# A minibinder at the surface of SsgA

The target is the sporulation and cell division protein SsgA, from Actinomycetes.

Target sequence: MSAPHPLSDPQAASTALDLDARIVLGETEHVDIPVRLGYCADDPFAVALEFLGQASEAGVWLFSRELLWEGLQRPAGLGDVRIWPPCPCHGRSSLRIHLQGGDGSVLLDLPARQVRRWLRREAFVLVPRGHESGLVDWDGELHSLTG

Starting binder sequence: MSPNIHLIPVNEEEREIIESPGMQAILEEIVRENPGKYIFVEVTEDGLRILVMDDYGNIIRERALSKEELRRLQ

Co-folded model of the target and the binder:
């Protein structure tokens, strides 16, 4: 069964970024793979990371949009997803992500500048930070009339 | 007890190798030598690789075990 792909669904406001990523296998060893970051306004708290090309069997991983943003600034994470920002003092310009799932885990490097730019210029434009549940609150107006 | 050891899923045979007393002794030693670090174990075509990562996401130590070394741990 194909997983829902908010990035490929034209019925929802969405944005995607295709990236050259690296699966980290060691200090100097990696596998270059194409991936796609996606964001859809219908799921405003989450981003989707889709593995493409030769790694496509790893599928789509959903995790917190806010965690991704925080991880660009400082080490951040909880349980199954942990993110480290670039570390200039060690010469790493990439964002590093550990994704742990029931069917596998991966240590992945993404180009941090492209991810930060995409969040700021696209994902946060579709749904600003702090407004993920924000709709005109017609129910709230009704409650004050009845209260 | 080893909360910072992370495994890529493996078949049953490879899992048995990782869980063997010999391999666990090696992992326990690495954890003891690297307190507070993240330990990743990755199965490779040629054996096993153990990665030690610091709080900033940098790999600071790496150890590879060949298939031959793994057989000796069983």
């Amino acid at each position: 069964m194909s997983a829902p792909h908010p990035l490929s669904d034209p019925q929802a406001a969405s944005t995607a970024l295709d990236l050259d990523a690296r699966i980290v296998l060691g200090e100097t060893e990696h596998v270059d793979i194409p991936v796609r970051l996606g964001y859809c306004a219908d799921d405003p708290f989450a981003v989707a990371l889709e593995f493409l090309g030769q790694a496509s069997e790893a599928g789509v991983w959903l995790f917190s949009r806010e965690l991704l943003w925080e991880g660009l600034q400082r080490p951040a994470g909880l349980g199954d997803v942990r993110i480290w920002p670039p570390c200039p003092c060690h010469g790493r310009s990439s964002l590093r992500i550990h994704l742990q799932g029931g069917d596998g885990s991966v240590l992945l490097d993404l180009p941090a500048r492209q991810v930060r730019r995409w969040l700021r210029r696209e994902a946060f434009v579709l749904v600003p930070r702090g407004h993920e549940s924000g709709l005109v609150d017609w129910d709230g107006e009704l409650h004050s009339l009845t209260g | 007890m080893s909360p910072n050891i992370h495994l890529i899923p493996v078949n049953e045979e490879e899992r048995e190798i990782i869980e063997s007393p010999g391999m666990q002794a090696i992992l326990e030693e690495i954890v003891r030598e690297n307190p507070g670090k993240y330990i990743f174990v990755e199965v490779t075509e040629d054996g096993l690789r153990i990665l030690v990562m610091d709080d900033y996401g940098n790999i600071i130590r790496e150890r590879a075990l060949s298939k031959e070394e793994l057989r000796r741990l069983q």

Every structure and every effect on binding described here is a computational prediction, not a measurement.

## The binder's sheet and loop around target W84

The first step applies L7S+F40W+D55F to the starting design, which serves as the reference. The variant is predicted to bind far more weakly. In the reference, binder L7 in strand 1 grazes target Q100, F40 in strand 2 rests on target H98 and L107, and loop residue D55 makes a backbone hydrogen bond to target W84. The variant cannot be placed reliably, so the loss cannot be traced to any one contact.

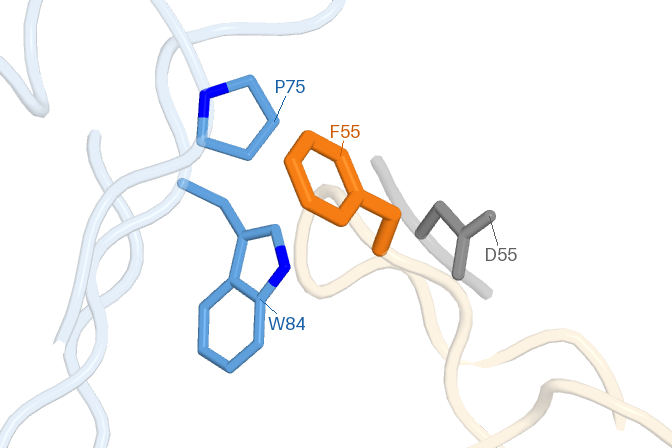
D55F near target P75 and W84, with the variant laid onto the reference pose, the old side chain gray, the new one orange and target residues blue. The close-ups each come from a single predicted structure, whose polar contacts are dashed; the text goes by what most predictions agree on, which may be fewer bonds.

The next step is I8L+Y38D+G57Y, and predicted binding improves. In strand 2, Y38 lay against target R82 and W84, whereas D38 forms a salt bridge with R82, pairing opposite charges. In the loop, Y57 keeps glycine's backbone hydrogen bond to target R96, adds packing against W84, R96, H98 and L107, and hydrogen bonds to H98. Binder L8 brushes a wider patch than I8, and its neighbor L7 gains a backbone hydrogen bond with target S105. The mutations cannot be credited separately, and all three enter the new reference.

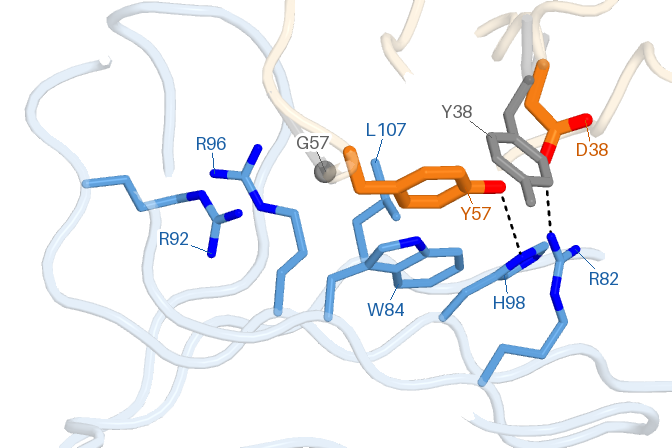
G57Y and Y38D with target R82, W84, R96, H98 and L107.

With E42D+L51V+N58L, affinity is estimated to be far below that of the reference. Binder E42 in strand 2 and L51 in strand 3 had rested on target L25 and G26, and both become shorter. Loop residue N58 had hydrogen bonded to target H90 and R92, which a leucine side chain cannot do. Any of these changes may matter, but the variant has no dependable pose.

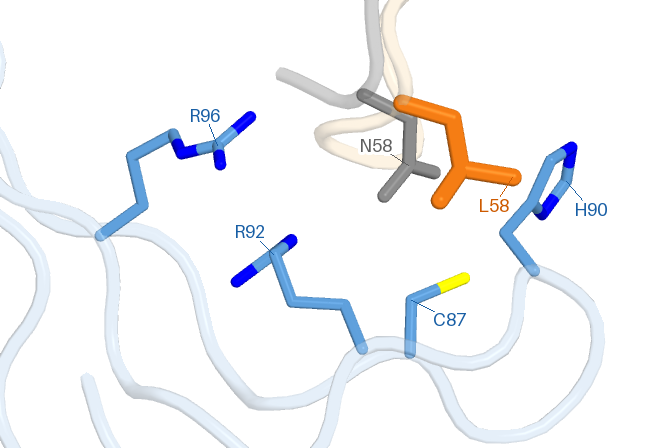
N58L, laid onto the reference pose, beside target C87, H90, R92 and R96.

The computed affinity of L51T+Y57W+E62S comes out far behind the reference. The mutations put a polar group where binder L51 met target G26, enlarge the ring at 57, and remove the strand 4 glutamate that hydrogen bonded to the backbone of target E27. Any relief of charge repulsion with E27 is apparently insufficient, and no reliable complex emerges.

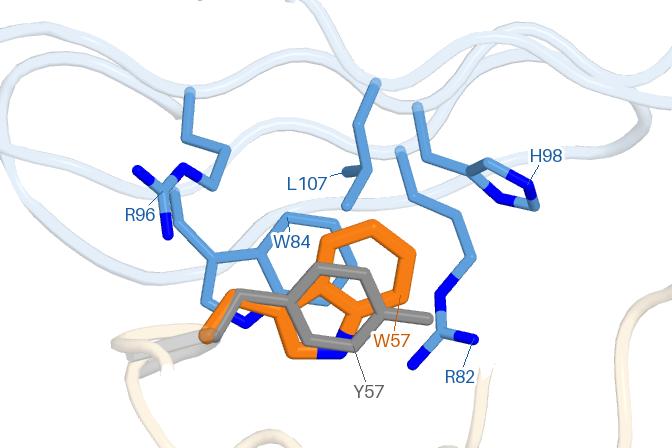
Y57W among target R82, W84, R96, H98 and L107.

## From target S105 across to L25

Modelling suggests that P9K has little effect on recognition of the target. Binder P9, in the loop after strand 1, skims target D103, S105 and V106. Lysine only grazes S105, while binder L8 settles against that residue. One light contact replaces another, and the reference stands.

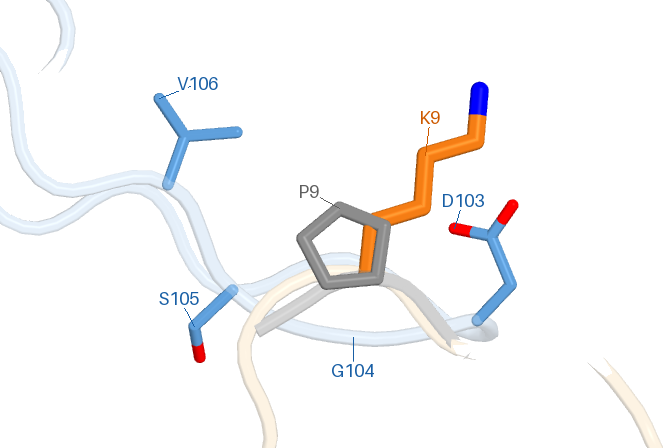
P9K beside target D103, G104, S105 and V106.

D38Q+D55I+Y57T is expected to leave the binder holding the target much less tightly. Glutamine lacks the charge that paired binder D38 with target R82, and threonine cannot span the surface that Y57 covered. The loop also receives two β-branched residues, which could strain its backbone bonds to target W84 and R96. Without a trustworthy pose, these remain inferences.

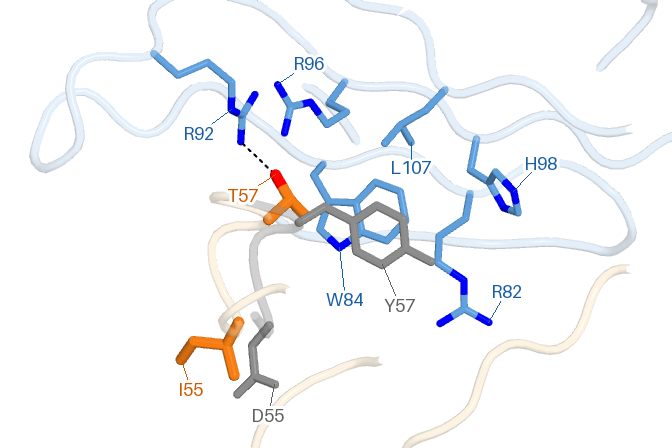
Y57T and D55I with target R82, W84, R92, R96 and H98.

Set against the reference, L8S+F40Y+L51Q binds far more weakly in the prediction. Each mutation adds polarity to the binder's sheet, where L8 lightly met the target around L25 and V106, F40 covered target H98 and L107, and L51 lay on target G26. Burying polar groups without partners is costly, a plausible reason here, though the new contacts cannot be assigned.

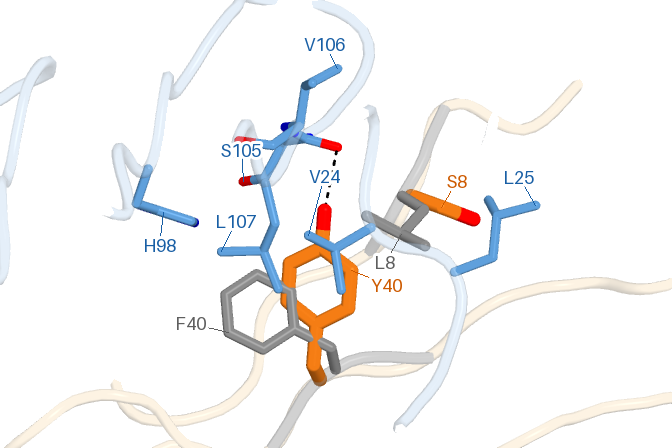
F40Y and L8S with target V24, L25, H98 and S105 to L107.

For E42A, modelled binding improves. Alanine in strand 2 still rests on target L25, and binder M53 gains contact with target L107. Binder R49 loses its hydrogen bond to the target L25 backbone, and binder I59 leaves target E27. A small nonpolar group probably suits the neighboring leucine better than a carboxylate does. This variant becomes the reference.

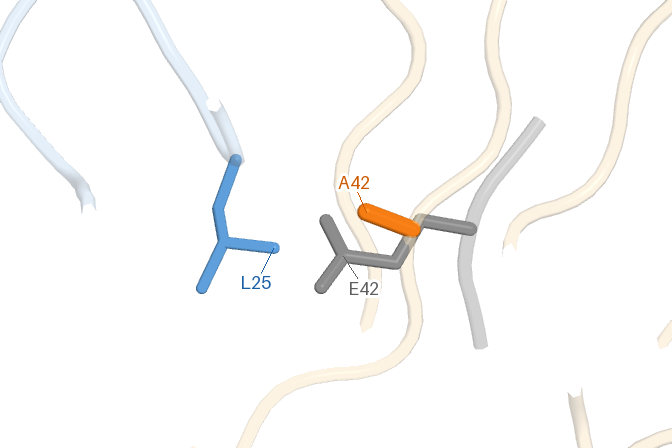
E42A next to target L25.

## The loop facing target R82, W84 and R96

The affinity of F40S+Y57V+I59Q is estimated to be much lower than that of the reference. Binder S40 still meets target H98 and hydrogen bonds to S105, but gives up L107. In the loop, V57 has no lasting contact, and Q59 trades target G26 for a glancing touch on H90. The binder shifts: its P3 and I5 reach target V31, while H6, L7 and A42 lose their partners. Removing both aromatic rings may leave the original pose poorly anchored.

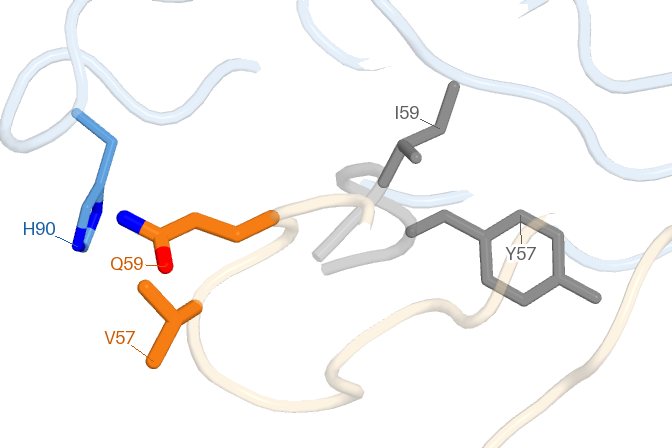
Y57V and I59Q with target H90, the old binder laid onto the new pose.

The predicted affinity of P9F+Y57M+I60V comes out about even with the reference, which is retained. Binder F9 gains packing on target I23 and V106, and L8 closes on target S105 and V106. M57 keeps target W84 and R96 but loses R82, H98 and L107. Position 60, in strand 4, makes no steady contact either way. Gains in one place may offset losses in the other.

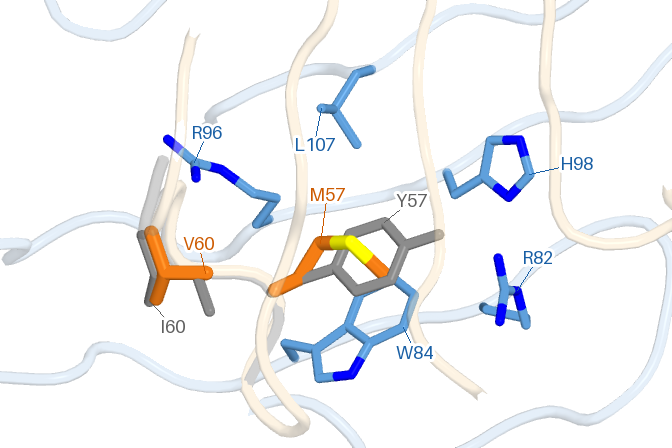
Y57M and I60V with target R82, W84, R96, H98 and L107.

The calculations suggest that D55V leaves recognition essentially unchanged, and it is not carried forward. The loop's hydrogen bond to target W84 survives, as suits a bond made through the backbone. Binder Y57 loses its hydrogen bond to target R82 at no evident cost.

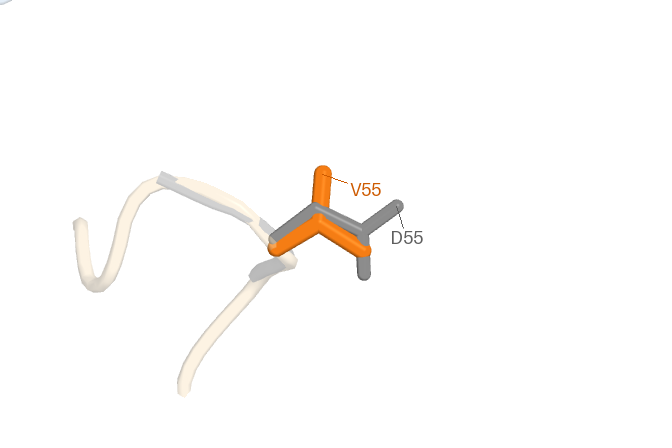
D55V, with no target residue close enough to be drawn.

Y57F is predicted to leave the binder attached far less tightly. Phenylalanine keeps the ring's packing and the backbone bond to target R96, but lies against R82 without hydrogen bonding to it. Binder M53 also loses target L107. These contacts do not explain so large a drop, since the two preceding steps also lost the R82 bond, and one of them the M53 contact, without penalty.

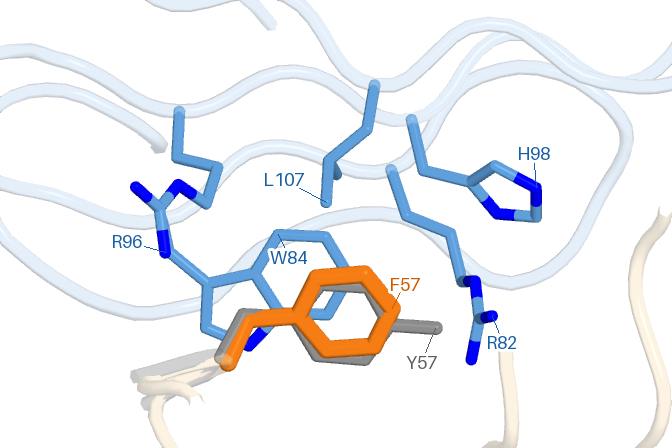
Y57F among target R82, W84, R96, H98 and L107.

Compared with the reference, P9Q+V43A+Y57G is computed to bind more tightly. Binder Q9 makes a backbone-to-backbone hydrogen bond with target S105 and rests on V106, while L8 now packs along target S105, V106 and L107. A43, in strand 2, just reaches target L25. G57 retains only the backbone bond to target R96, and binder Y56 leaves target P75 and P85. Closer pairing along strand 1 may outweigh the lost ring, although no mutation is isolated. The variant becomes the reference.

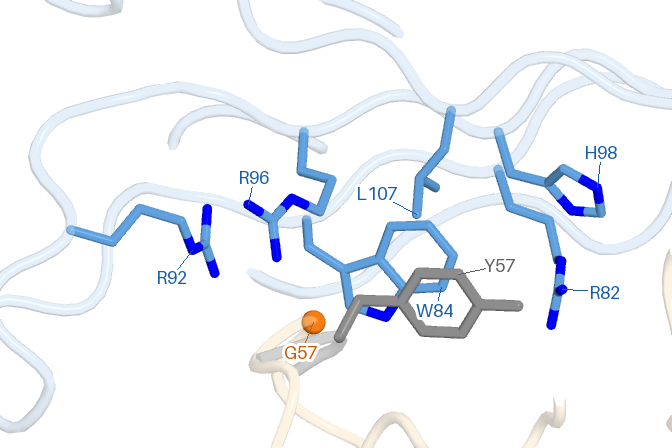
Y57G with target R82, W84, R92, R96, H98 and L107.

## Strand 1 and the loop beside target C87

For I5V, predicted binding stays about the same. Neither side chain at this strand 1 position makes steady contact with the target, so the missing methyl group probably matters little. The reference is kept.

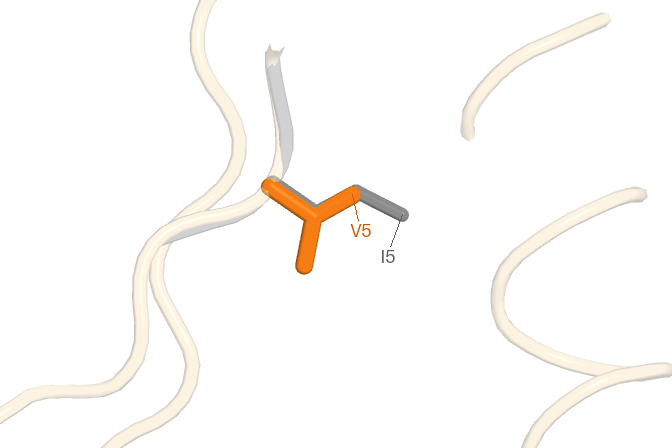
I5V, with no target residue near enough to appear.

With F40S+M53D+N58H, estimated affinity falls far below that of the reference. Binder F40 had covered target H98 and L107, and M53 in strand 3 had covered target W84 and L107. Neither polar replacement holds a contact. H58 still lies on target C87 and H90 but lacks asparagine's hydrogen bonds to H90 and R92. Lost nonpolar packing and lost hydrogen bonds may both contribute.

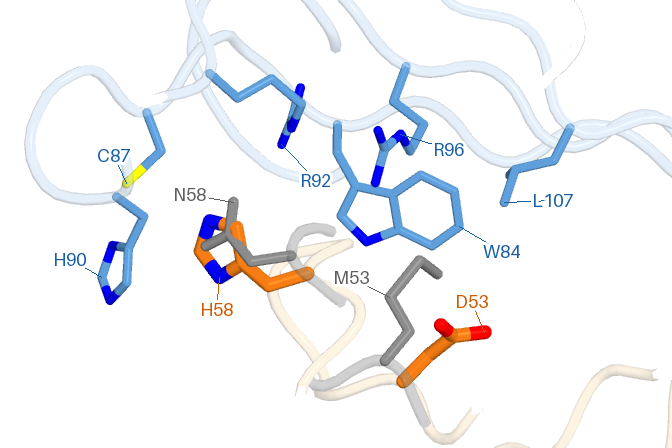
N58H and M53D with target W84, C87, H90, R92 and L107.

The modelled affinity of H6L+L7Y+Y56R comes out behind the reference. In strand 1, L6 still meets target H98 and Y7 keeps the backbone bond with target S105. Loop residue R56 preserves its backbone bond to target R92 and adds contact with C87. The contacts offer no clear explanation, though a new positive charge near the target's arginines could be unfavorable.

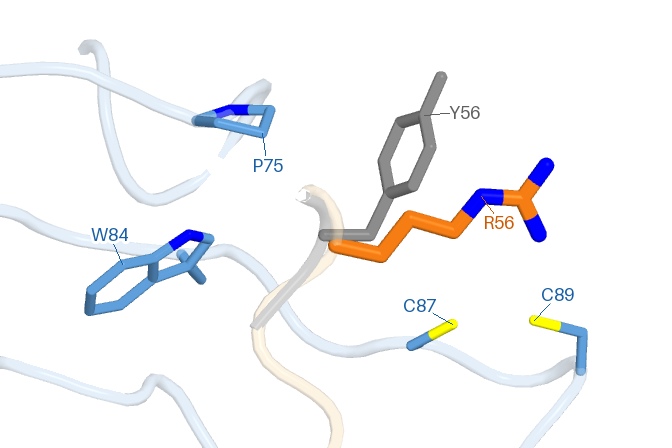
Y56R near target P75, W84, C87 and C89.

Modelling suggests that Q9A scarcely affects recognition, and the reference stays. Alanine only brushes target S105, losing the backbone bond there and the packing on V106. Those contacts of binder Q9 therefore seem dispensable, which cautions against crediting glutamine for the earlier gain.

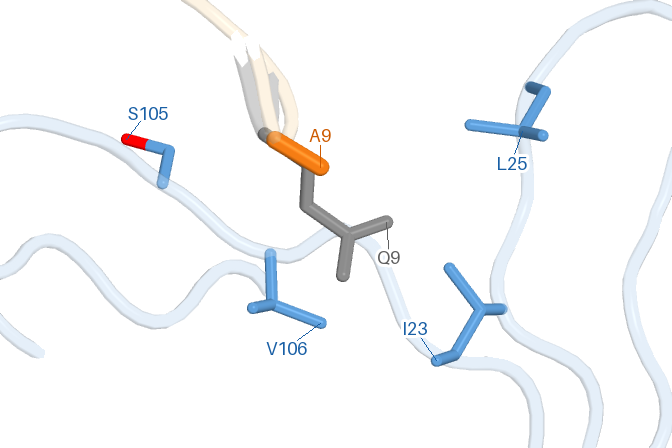
Q9A beside target I23, L25, S105 and V106.

## The whole interface

The best design carries I8L+P9Q+Y38D+E42A+V43A, with position 57 back at glycine, and is predicted to bind far better than the start.

Final binder sequence: MSPNIHLLQVNEEEREIIESPGMQAILEEIVRENPGKDIFVAATEDGLRILVMDDYGNIIRERALSKEELRRLQ

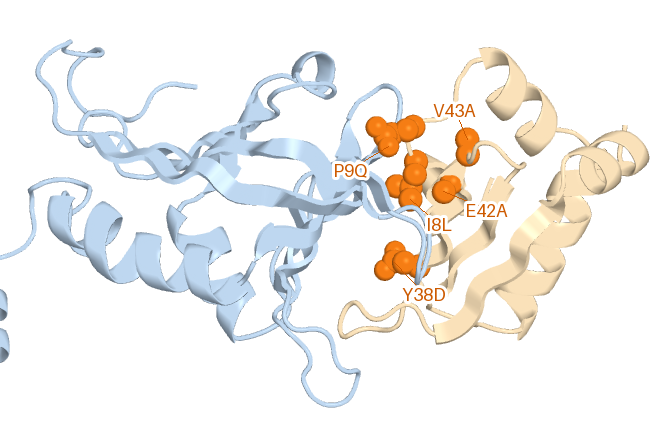
The final complex, with the target pale blue, the binder pale orange and side chains that differ from the start as orange spheres.

The predictions favor a binder whose first strand pairs through its backbone with target S105, with L8 lying along target S105 to L107. They favor a largely nonpolar sheet face: F40 on target H98 and L107, M53 on target W84 and L107, L51 on target G26, and A42 on target L25. Alanine at 42 is the only gain isolated by a single mutation. An aspartate at 38 complements target R82.

In the loop, the favored design bonds through the backbone of positions 55 to 57 to target W84, R92 and R96, while N58 hydrogen bonds to target H90 and R92. Glycine, tyrosine and methionine at 57 all appear in well-ranked variants, but phenylalanine is strongly disfavored. Position 9 accepts varied side chains, and positions 5 and 55 accept valine. The predictions argue against polar replacements at binder positions 8, 40, 51 and 53, and against replacing N58, although that evidence comes entirely from combined mutations.